# Fitting a nanobody to the surface of YoeB

How does a binder cover greasy side chains while accommodating the charges around them? That is the problem posed by this site on the bacterial mRNA interferase YoeB, where strands bearing valine, leucine and phenylalanine lie among arginines, glutamates and lysine. All structures and binding outcomes here are computed predictions, and none comes from an experiment.

The target sequence: MPKIAELRPDLQEYIHVHGLWKKWVKAKSLFENNPFHASLNTELLEPKHRAIYSFRLDKKYRALFVYLGEEVEVFAITKHYRKS

The starting nanobody: QVQLVESGGGLVQAGGSLRLSCAASGRIGYIVLMGWYRQAPGKQRELVAAIVGRRGKNYGDFVKGRFTISRGNAKNTVYLQMNSLSVEDTAVYYCAAEEQRDAGVRIRSDNEYDYWGQGTQVTVSS

This is the structural model for those sequences.
Amino acid sequence: MPKIAELRPDLQEYIHVHGLWKKWVKAKSLFENNPFHASLNTELLEPKHRAIYSFRLDKKYRALFVYLGEEVEVFAITKHYRKS
Amino acid sequence: QVQLVESGGGLVQAGGSLRLSCAASGRIGYIVLMGWYRQAPGKQRELVAAIVGRRGKNYGDFVKGRFTISRGNAKNTVYLQMNSLSVEDTAVYYCAAEEQRDAGVRIRSDNEYDYWGQGTQVTVSS
Repeated sequence: MPKIAELRPDLQEYIHVHGLWKKWVKAKSLFENNPFHASLNTELLEPKHRAIYSFRLDKKYRALFVYLGEEVEVFAITKHYRKS
Repeated sequence: QVQLVESGGGLVQAGGSLRLSCAASGRIGYIVLMGWYRQAPGKQRELVAAIVGRRGKNYGDFVKGRFTISRGNAKNTVYLQMNSLSVEDTAVYYCAAEEQRDAGVRIRSDNEYDYWGQGTQVTVSS
């Protein structure tokens, strides 16, 4: 099962400032147990060749990540993203 | 505000190697994706290699282990080491970057990347 690498300090701070810590802990636990858990709505983002994925923290926030073999790196937490 | 400058292109014989570099300037903060695309005449632009986040690396299928992307010690610099070059690698190689503007809010235009370099020519002779 994929393991989420330790978050960068600035992402930890973002999660703290926006009151997302409990949602993060739950989503991380679900993801590491089953990345395809329905509540996560894990997606491969367009354009697909970048191999950038997201999973849901809640209705507003998503974590963006890439695979690093056995681990994943979450490199952003975003409230909204859209590519045309 | 970010400017990308490519270097290291040129003429090389088949089987040879080149190292491309790309430096981003005018920006303090995180570039979340930085990498290389290429375009040969009459062909569509295609991914060569990109670094996403701190350690994520992605390569185009045609690379087949011949090319390696890396970050330089210099801030906001990436390198593309290209080994075992063949005539089919002849193309203009473009550096591209996407900036993380805000971890929580992102407003996107129709463009896929925020910044592109002007390109550097790589020509592989047989």

Numbering runs sequentially along each chain and follows no antibody scheme. Each round makes changes to the best design so far, called the incumbent.

## CDR2 and the target's strands

The first change is R54E. The binder's Arg54, in CDR2, lies against target Arg8 and Glu73, with a backbone hydrogen bond to the latter. What is your verdict: a help, a hindrance or neither for predicted binding?

A help, and R54E is carried forward. Glu54 keeps the backbone bond and the Arg8 contact, while binder Ala103 leaves target Tyr14. Replacing a positive charge beside Arg8 with a negative one probably relieves repulsion.

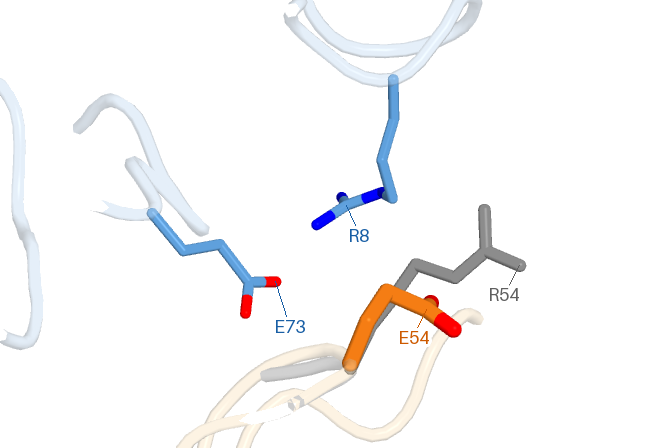
R54E beside target Arg8 and Glu73, with the old side chain gray, the new one orange and target residues blue. Throughout, dashed lines are the polar contacts of just the one model drawn; the description keeps to bonds found in a majority of the models.

Next come E54Y, G104S and Y113Q. Besides that new glutamate, they replace CDR3's Gly104, which grazes target Thr78, and Tyr113, which rests on target Arg50. Is the set favourable or unfavourable in the prediction?

Unfavourable. Tyr54 keeps only the backbone bond and Gln113 has no stable partner, although binder Tyr30 gains a hydrogen bond to target Arg8. Ser104 stays peripheral. Losing either the negative charge or the packing on Arg50 could be responsible.

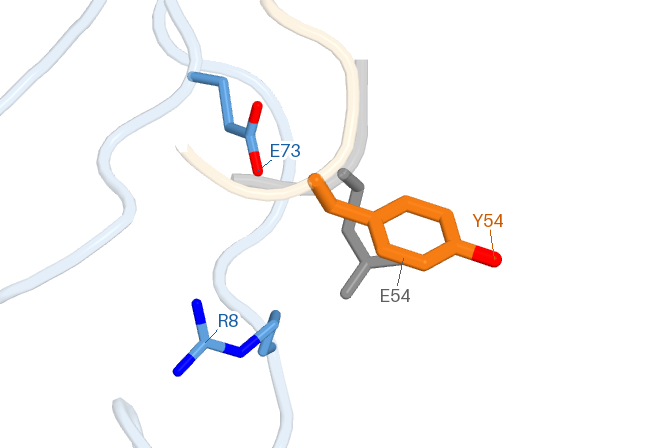
E54Y beside target Arg8 and Glu73.

L33Q and G53I alter CDR1's Leu33, which leans on target Arg50, and CDR2's Gly53, which skims target Glu73 and Phe75. Is this variant expected to bind less or more avidly than the incumbent?

Far less avidly. No reliable bound arrangement emerges. Isoleucine may crowd a space suited to glycine, or glutamine may be too polar to replace leucine.

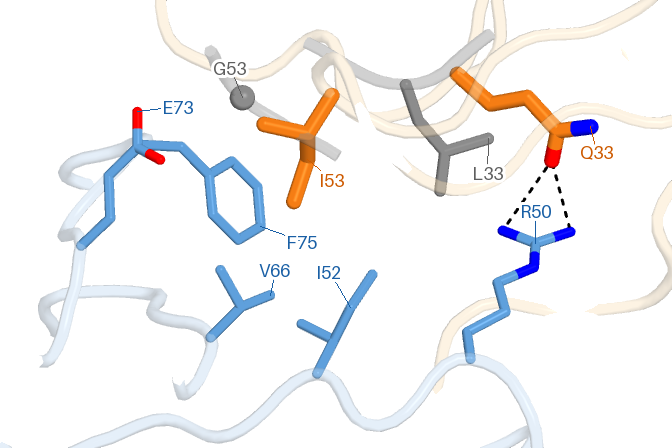
G53I and L33Q with target Arg50, Ile52, Val66, Glu73 and Phe75.

G56R and V105F enlarge CDR2's Gly56, in faint contact with target Val66, Leu68 and Glu73, and CDR3's Val105, which has no regular partner. Is the variant predicted to bind worse?

No, better, and both changes join the incumbent. Arg56 lies across Val66 and Leu68 and hydrogen-bonds to the backbone of target Arg50, while Phe105 meets target Arg62. Binder Asp102 gains a hydrogen bond to target Tyr14 and a salt bridge with target Lys79, and framework residues Leu47 and Asn58 release target His49. Either new side chain may help by covering more surface.

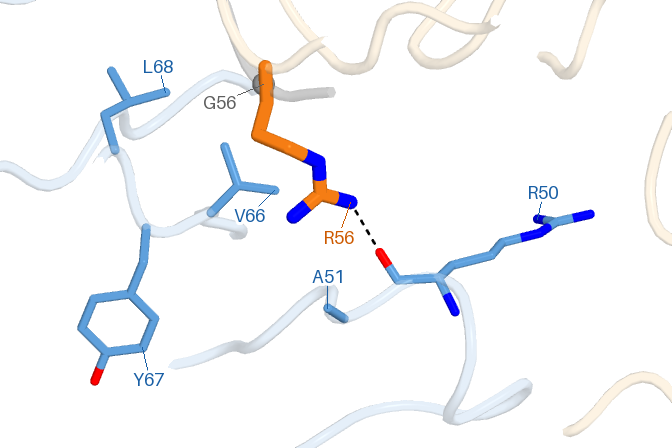
G56R with target Arg50, Ala51, Val66, Tyr67 and Leu68.

Consider V52L, G53R and G104N. Binder Val52 sits against target Ile52, Val66 and Phe75, whereas both glycines only brush the target. Would you call these a help, a hindrance or neither for modelled binding?

A large hindrance. The complex can no longer be placed with confidence. Extra bulk at binder positions 52 and 53 may keep CDR2 from seating, though no single change can be blamed.

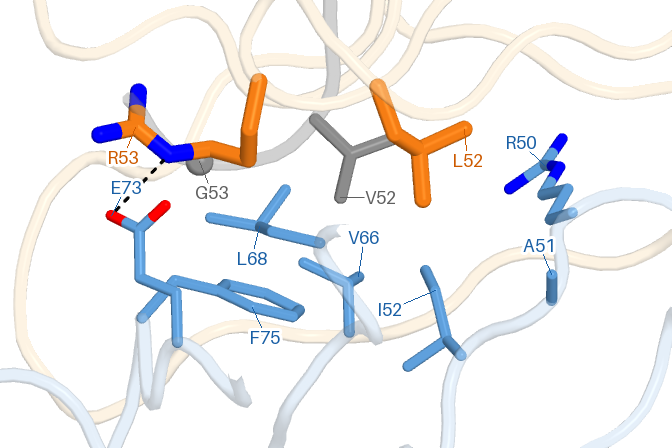
V52L and G53R near target Ile52, Val66, Glu73 and Phe75.

R56K and G104S follow. Binder Arg56 spans target Val66 and Leu68 to reach the Arg50 backbone, and binder Gly104 skirts target Thr78, Lys79 and Tyr81. Is the pair favourable or unfavourable for computed binding?

Strongly unfavourable. Lys56 keeps the packing but loses the hydrogen bond, and binder Asp102 parts from target Tyr14 and Lys79. Lysine preserves the charge, so arginine's reach and hydrogen-bonding geometry may be what is missing.

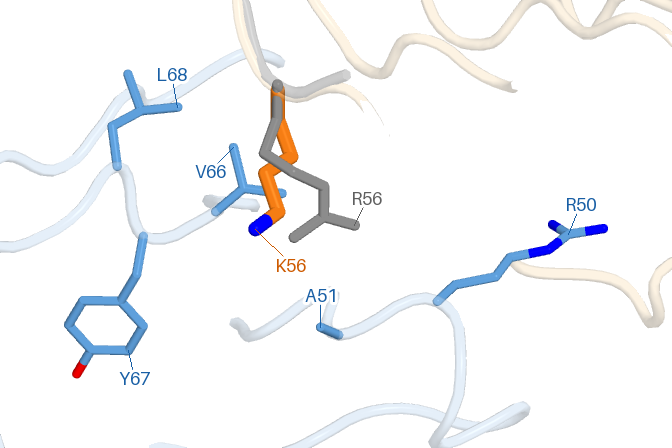
R56K near target Arg50, Val66 and Leu68.

## CDR1 and CDR3 around the rim

Y30N and R106Q replace CDR1's Tyr30, which lies on target Arg8, and CDR3's Arg106, which holds nothing steadily. Does the modelled variant bind less or more avidly than the incumbent?

Less avidly. Asn30 leaves Arg8 and merely grazes target Thr78, Gln106 brushes target Glu46, and binder Asp102 again loses target Tyr14 and Lys79. Removing an aromatic ring from an arginine is one plausible cost.

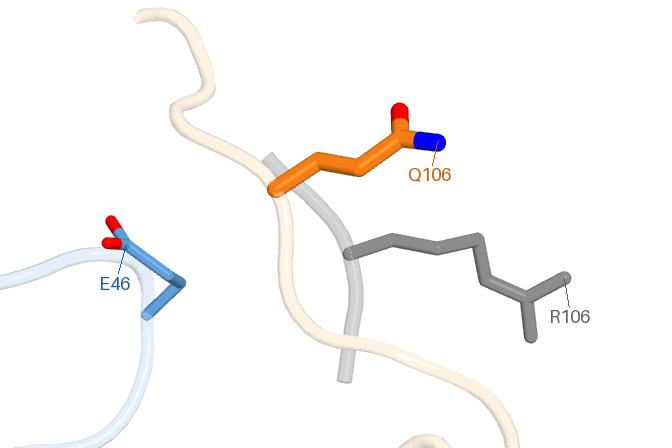
R106Q near target Glu46, with the old binder laid onto the new pose.

Now take V32L, D102K and G104Q. Binder Val32 touches target Phe75, binder Asp102 engages target Tyr14, Thr78 and Lys79, and binder Gly104 hovers nearby. Will predicted binding be worse?

Yes, worse. Leu32 still reaches Phe75 and Gln104 skims target His80, but Lys102 finds no lasting partner. Repulsion from Lys79 may contribute, as may the other changes.

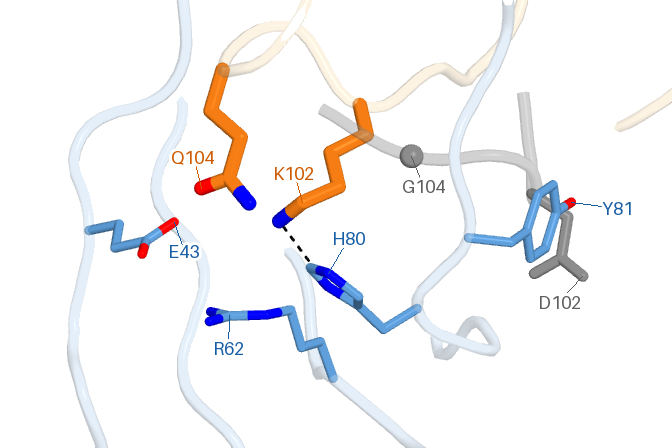
D102K and G104Q with target Glu43, Arg62, His80 and Tyr81, the old binder overlaid on the new pose.

## The hydrophobic patch and its neighbours

R56S and D102P affect binder Arg56, on target Val66, Leu68 and the Arg50 backbone, and binder Asp102, by target Tyr14, Thr78 and Lys79. What is your verdict on their predicted effect: help, hindrance or neither?

A severe hindrance, with no dependable model of the complex. Serine is probably too short to do arginine's job, and this round cannot separate its effect from proline's.

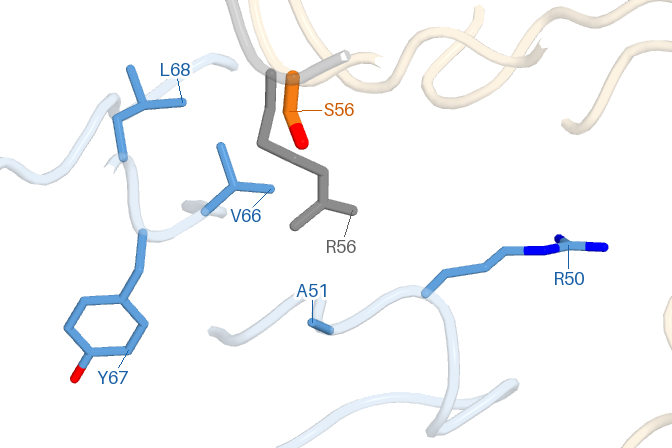
R56S near target Arg50, Val66 and Leu68.

V52Q comes alone, at the binder valine that meets target Ile52, Val66 and Phe75. Is it favourable or unfavourable for predicted binding?

Very unfavourable. The nanobody finds no convincing position. Glutamine is longer than valine and polar, and its amide would probably shed water without finding hydrogen-bond partners among these nonpolar side chains.

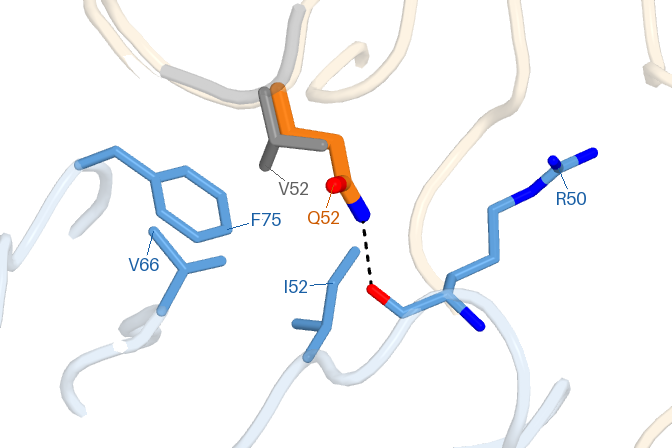
V52Q with target Arg50, Ile52, Val66 and Phe75.

V52E and E54F change that same valine and binder Glu54, which contacts target Arg8 and Glu73. Should we expect less or more avid binding?

Much less avid, by the prediction, and the structure is too uncertain to read. Burying a carboxylate in the hydrophobic patch is likely costly, in keeping with V52Q, and Phe54 also removes the negative charge beside Arg8.

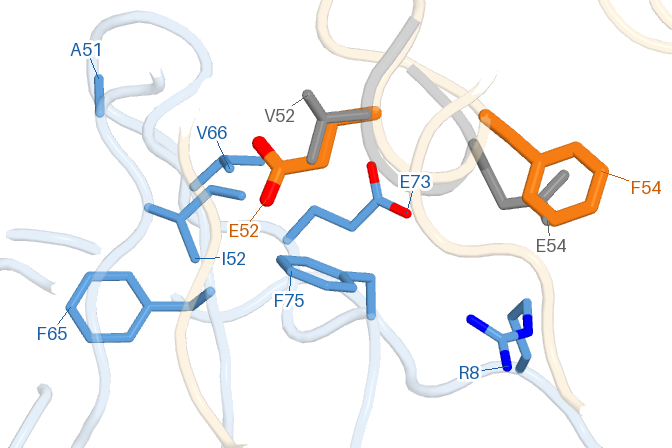
V52E and E54F laid onto the earlier design's pose, near target Arg8, Ile52, Val66, Glu73 and Phe75.

A103V and E112R both fall in CDR3, where Ala103 just reaches target Lys79 and Glu112 just reaches target Arg50. Is this variant computed to bind worse?

Yes, worse. Val103 grazes target Thr78, Arg112 stays at the fringe of Arg50, and binder Asp102 loses its salt bridge to Lys79. Bringing like charges together may hurt, but such faint contacts settle little.

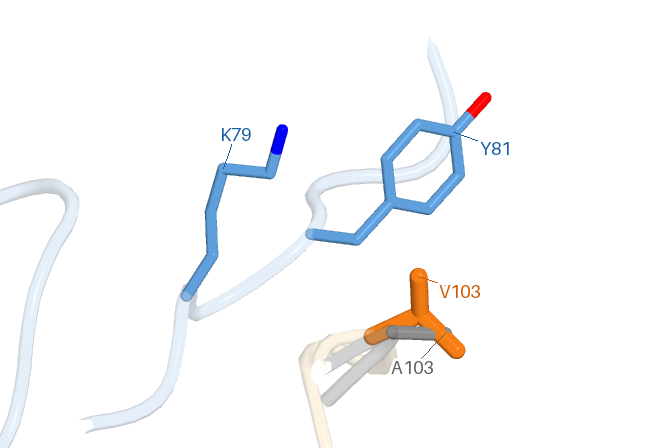
A103V beside target Lys79 and Tyr81.

Y30R and R56L replace the binder's ring on target Arg8 and its arginine across target Val66 and Leu68. Do they help predicted binding, hinder it or do neither?

They hinder it greatly, leaving no trustworthy bound structure. Leucine is hydrophobic, but its side chain cannot hydrogen-bond to the target backbone, and Arg30 may be repelled by Arg8.

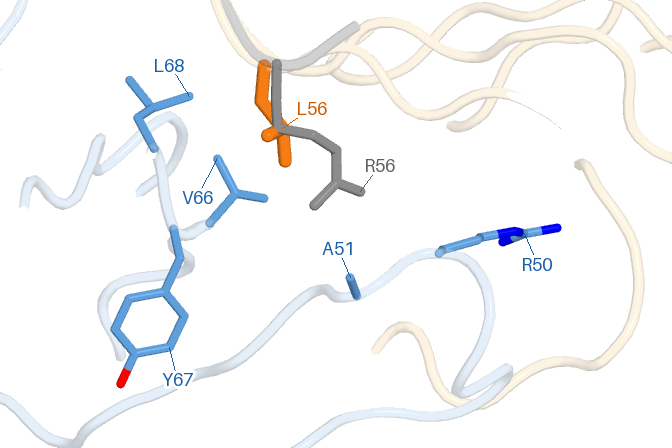
R56L near target Arg50, Val66 and Leu68.

The next round combines E54G, R106Y and Y113W. Binder Glu54 touches target Arg8 and Glu73, binder Arg106 is unengaged, and binder Tyr113 now only skims target Arg50. Is the combination favourable or unfavourable in the model?

Markedly unfavourable. The nanobody shifts, Gly54 retains only the backbone bond, and binder Asp102 loses target Tyr14 and Lys79. Neither new ring gains a firm contact. Glycine may both loosen CDR2 and forfeit the attraction to Arg8.

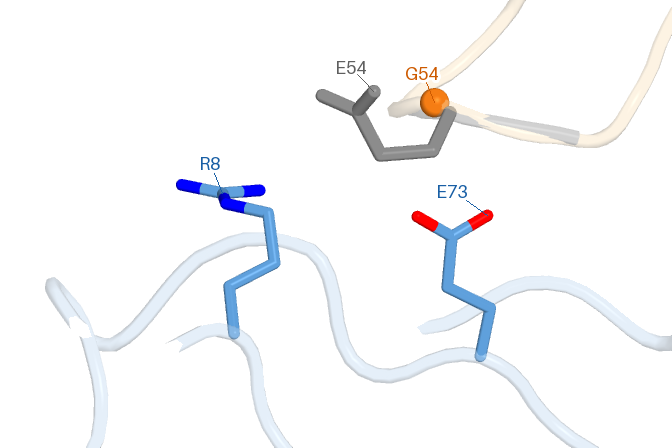
E54G beside target Arg8 and Glu73.

G104S now appears by itself, at the binder glycine bordering target Thr78, Lys79 and Tyr81. Is the variant predicted to bind less or more avidly?

About equally avidly, so the incumbent stays. Ser104 brushes Tyr81, and binder Asp102 loses target Tyr14 and Lys79 at no evident cost. Those contacts therefore seem dispensable, and the large drop with R56K and G104S together points to R56K.

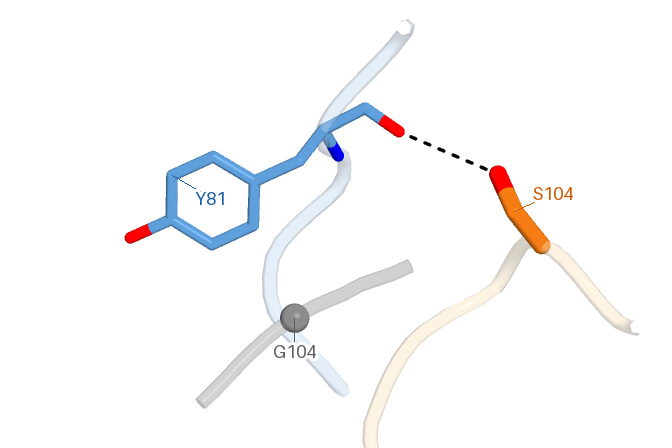
G104S near target Tyr81, with the old binder laid onto the new pose.

R55G and R56Y change neighbours in CDR2. Arg55 rests on target Leu68, forms a salt bridge with target Glu71 and has a backbone bond to target Glu73, while Arg56 covers target Val66 and Leu68. Is modelled binding going to be worse?

Yes, far worse, and no credible complex results. Glycine cannot supply the salt bridge, and tyrosine probably cannot reproduce Arg56's bond to the target backbone.

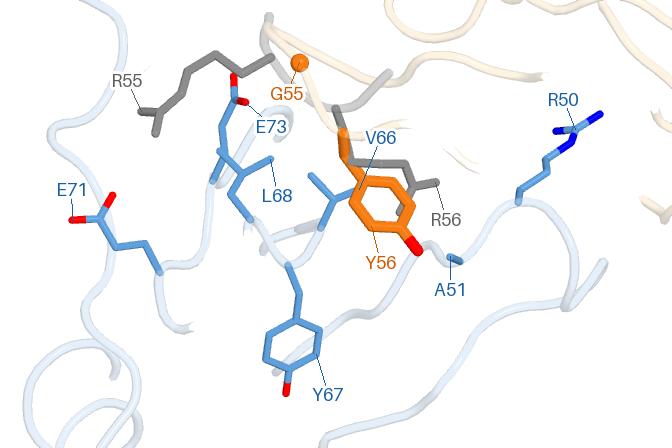
R55G and R56Y near target Arg50, Val66, Leu68, Glu71 and Glu73.

## Along the target's loops

Consider G29S, L33I and I107P. In CDR1, Gly29 has no stable contact and Leu33 leans on target Arg50. In CDR3, Ile107 grazes target Glu46. Are these a help, a hindrance or neither for predicted binding?

A help, and all three enter the incumbent. Pro107 settles against Glu46, Ser29 remains free, and Ile33 only skims target Arg50 and Ile52. Binder Val52 and Asp102 lose their packing on target Ile52 and Lys79, respectively. Proline may stiffen CDR3 in a useful shape, but the credit cannot be divided.

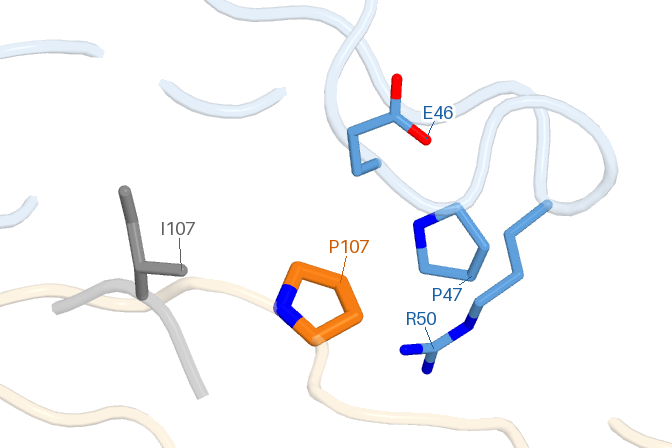
I107P with target Glu46, Pro47 and Arg50, the old binder overlaid on the new pose.

Y30F, V52I and R106V alter binder Tyr30 on target Arg8, binder Val52 on target Val66 and Phe75, and the unengaged binder Arg106. Is the computed effect favourable or unfavourable?

Neither; it looks neutral, and the changes are not kept. Phe30 holds Arg8, and the new isoleucine adds contact with target Ile52, while binder Glu54 comes close to the like-charged target Glu73. Preserving the ring and the branched hydrophobic side chain appears tolerable, although opposing effects could cancel.

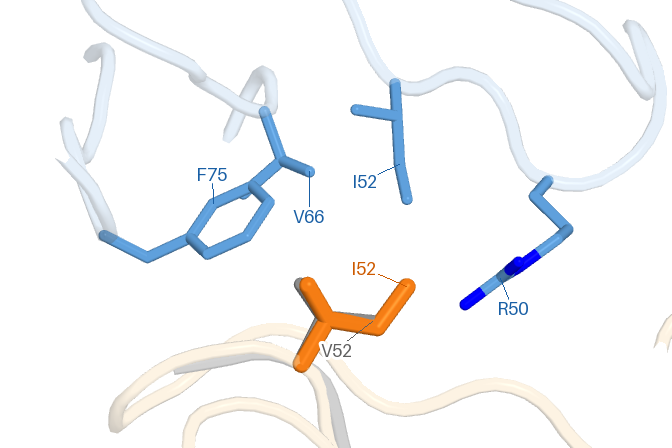
V52I with target Arg50, Ile52, Val66 and Phe75.

D102P is tried alone. Binder Asp102 now hydrogen-bonds to target Tyr14 and pairs backbone to backbone with target Lys79. Is the variant expected to bind less or more avidly than the incumbent?

About equally avidly, so Asp102 stays. Pro102 rests on target Tyr81 and binder Gln100 on target Thr78, while binder Ala103 meets target Arg62 and takes over the backbone bond to Lys79. CDR3 seems able to rearrange. This also casts suspicion on R56S in the earlier pairing, although the incumbent has since changed.

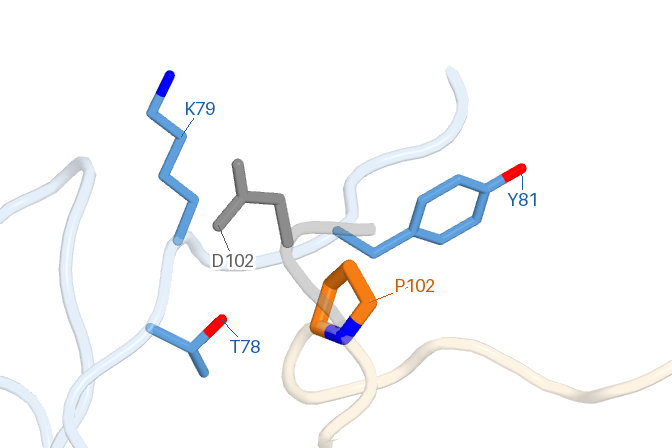
D102P with target Thr78, Lys79 and Tyr81, the old binder overlaid on the new pose.

## The whole interface

The best design carries G29S, L33I, R54E, G56R, V105F and I107P. It is predicted to bind far better than the start, with a confidently modelled interface.

Its sequence: QVQLVESGGGLVQAGGSLRLSCAASGRISYIVIMGWYRQAPGKQRELVAAIVGERRKNYGDFVKGRFTISRGNAKNTVYLQMNSLSVEDTAVYYCAAEEQRDAGFRPRSDNEYDYWGQGTQVTVSS

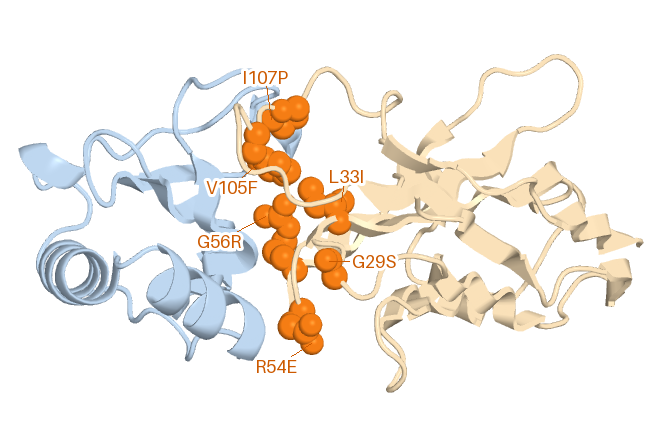
The final complex, with the target pale blue, the binder pale orange and side chains that differ from the start as orange spheres.

The predictions favour a binder anchored through CDR2. Position 52 wants a compact, branched hydrophobe, valine or perhaps isoleucine, against target Val66 and Phe75. Glutamate at 54 suits target Arg8. Arginine at 55 pairs with target Glu71, and arginine at 56 covers target Val66 and Leu68 while bonding to the backbone of target Arg50 and Ala51.

Around that core, the favoured design puts an aromatic ring at 30 on target Arg8, Val32 on target Phe75, Glu98 opposite target Arg50 and Gln100 along target Ala76 and Ile77. Its Phe105 ends up on target Leu64 and its Pro107 on target Glu46, though neither is tested alone. Binder positions 102 and 104 tolerate proline and serine, respectively, without predicted gain.

The predictions argue against polar or charged residues at 52 and against replacing Arg56, even with lysine. Less certainly, because these changes come only in combinations, they discourage bulk at Gly53 and the loss of the ring at 30 or the charges at 54 and 55.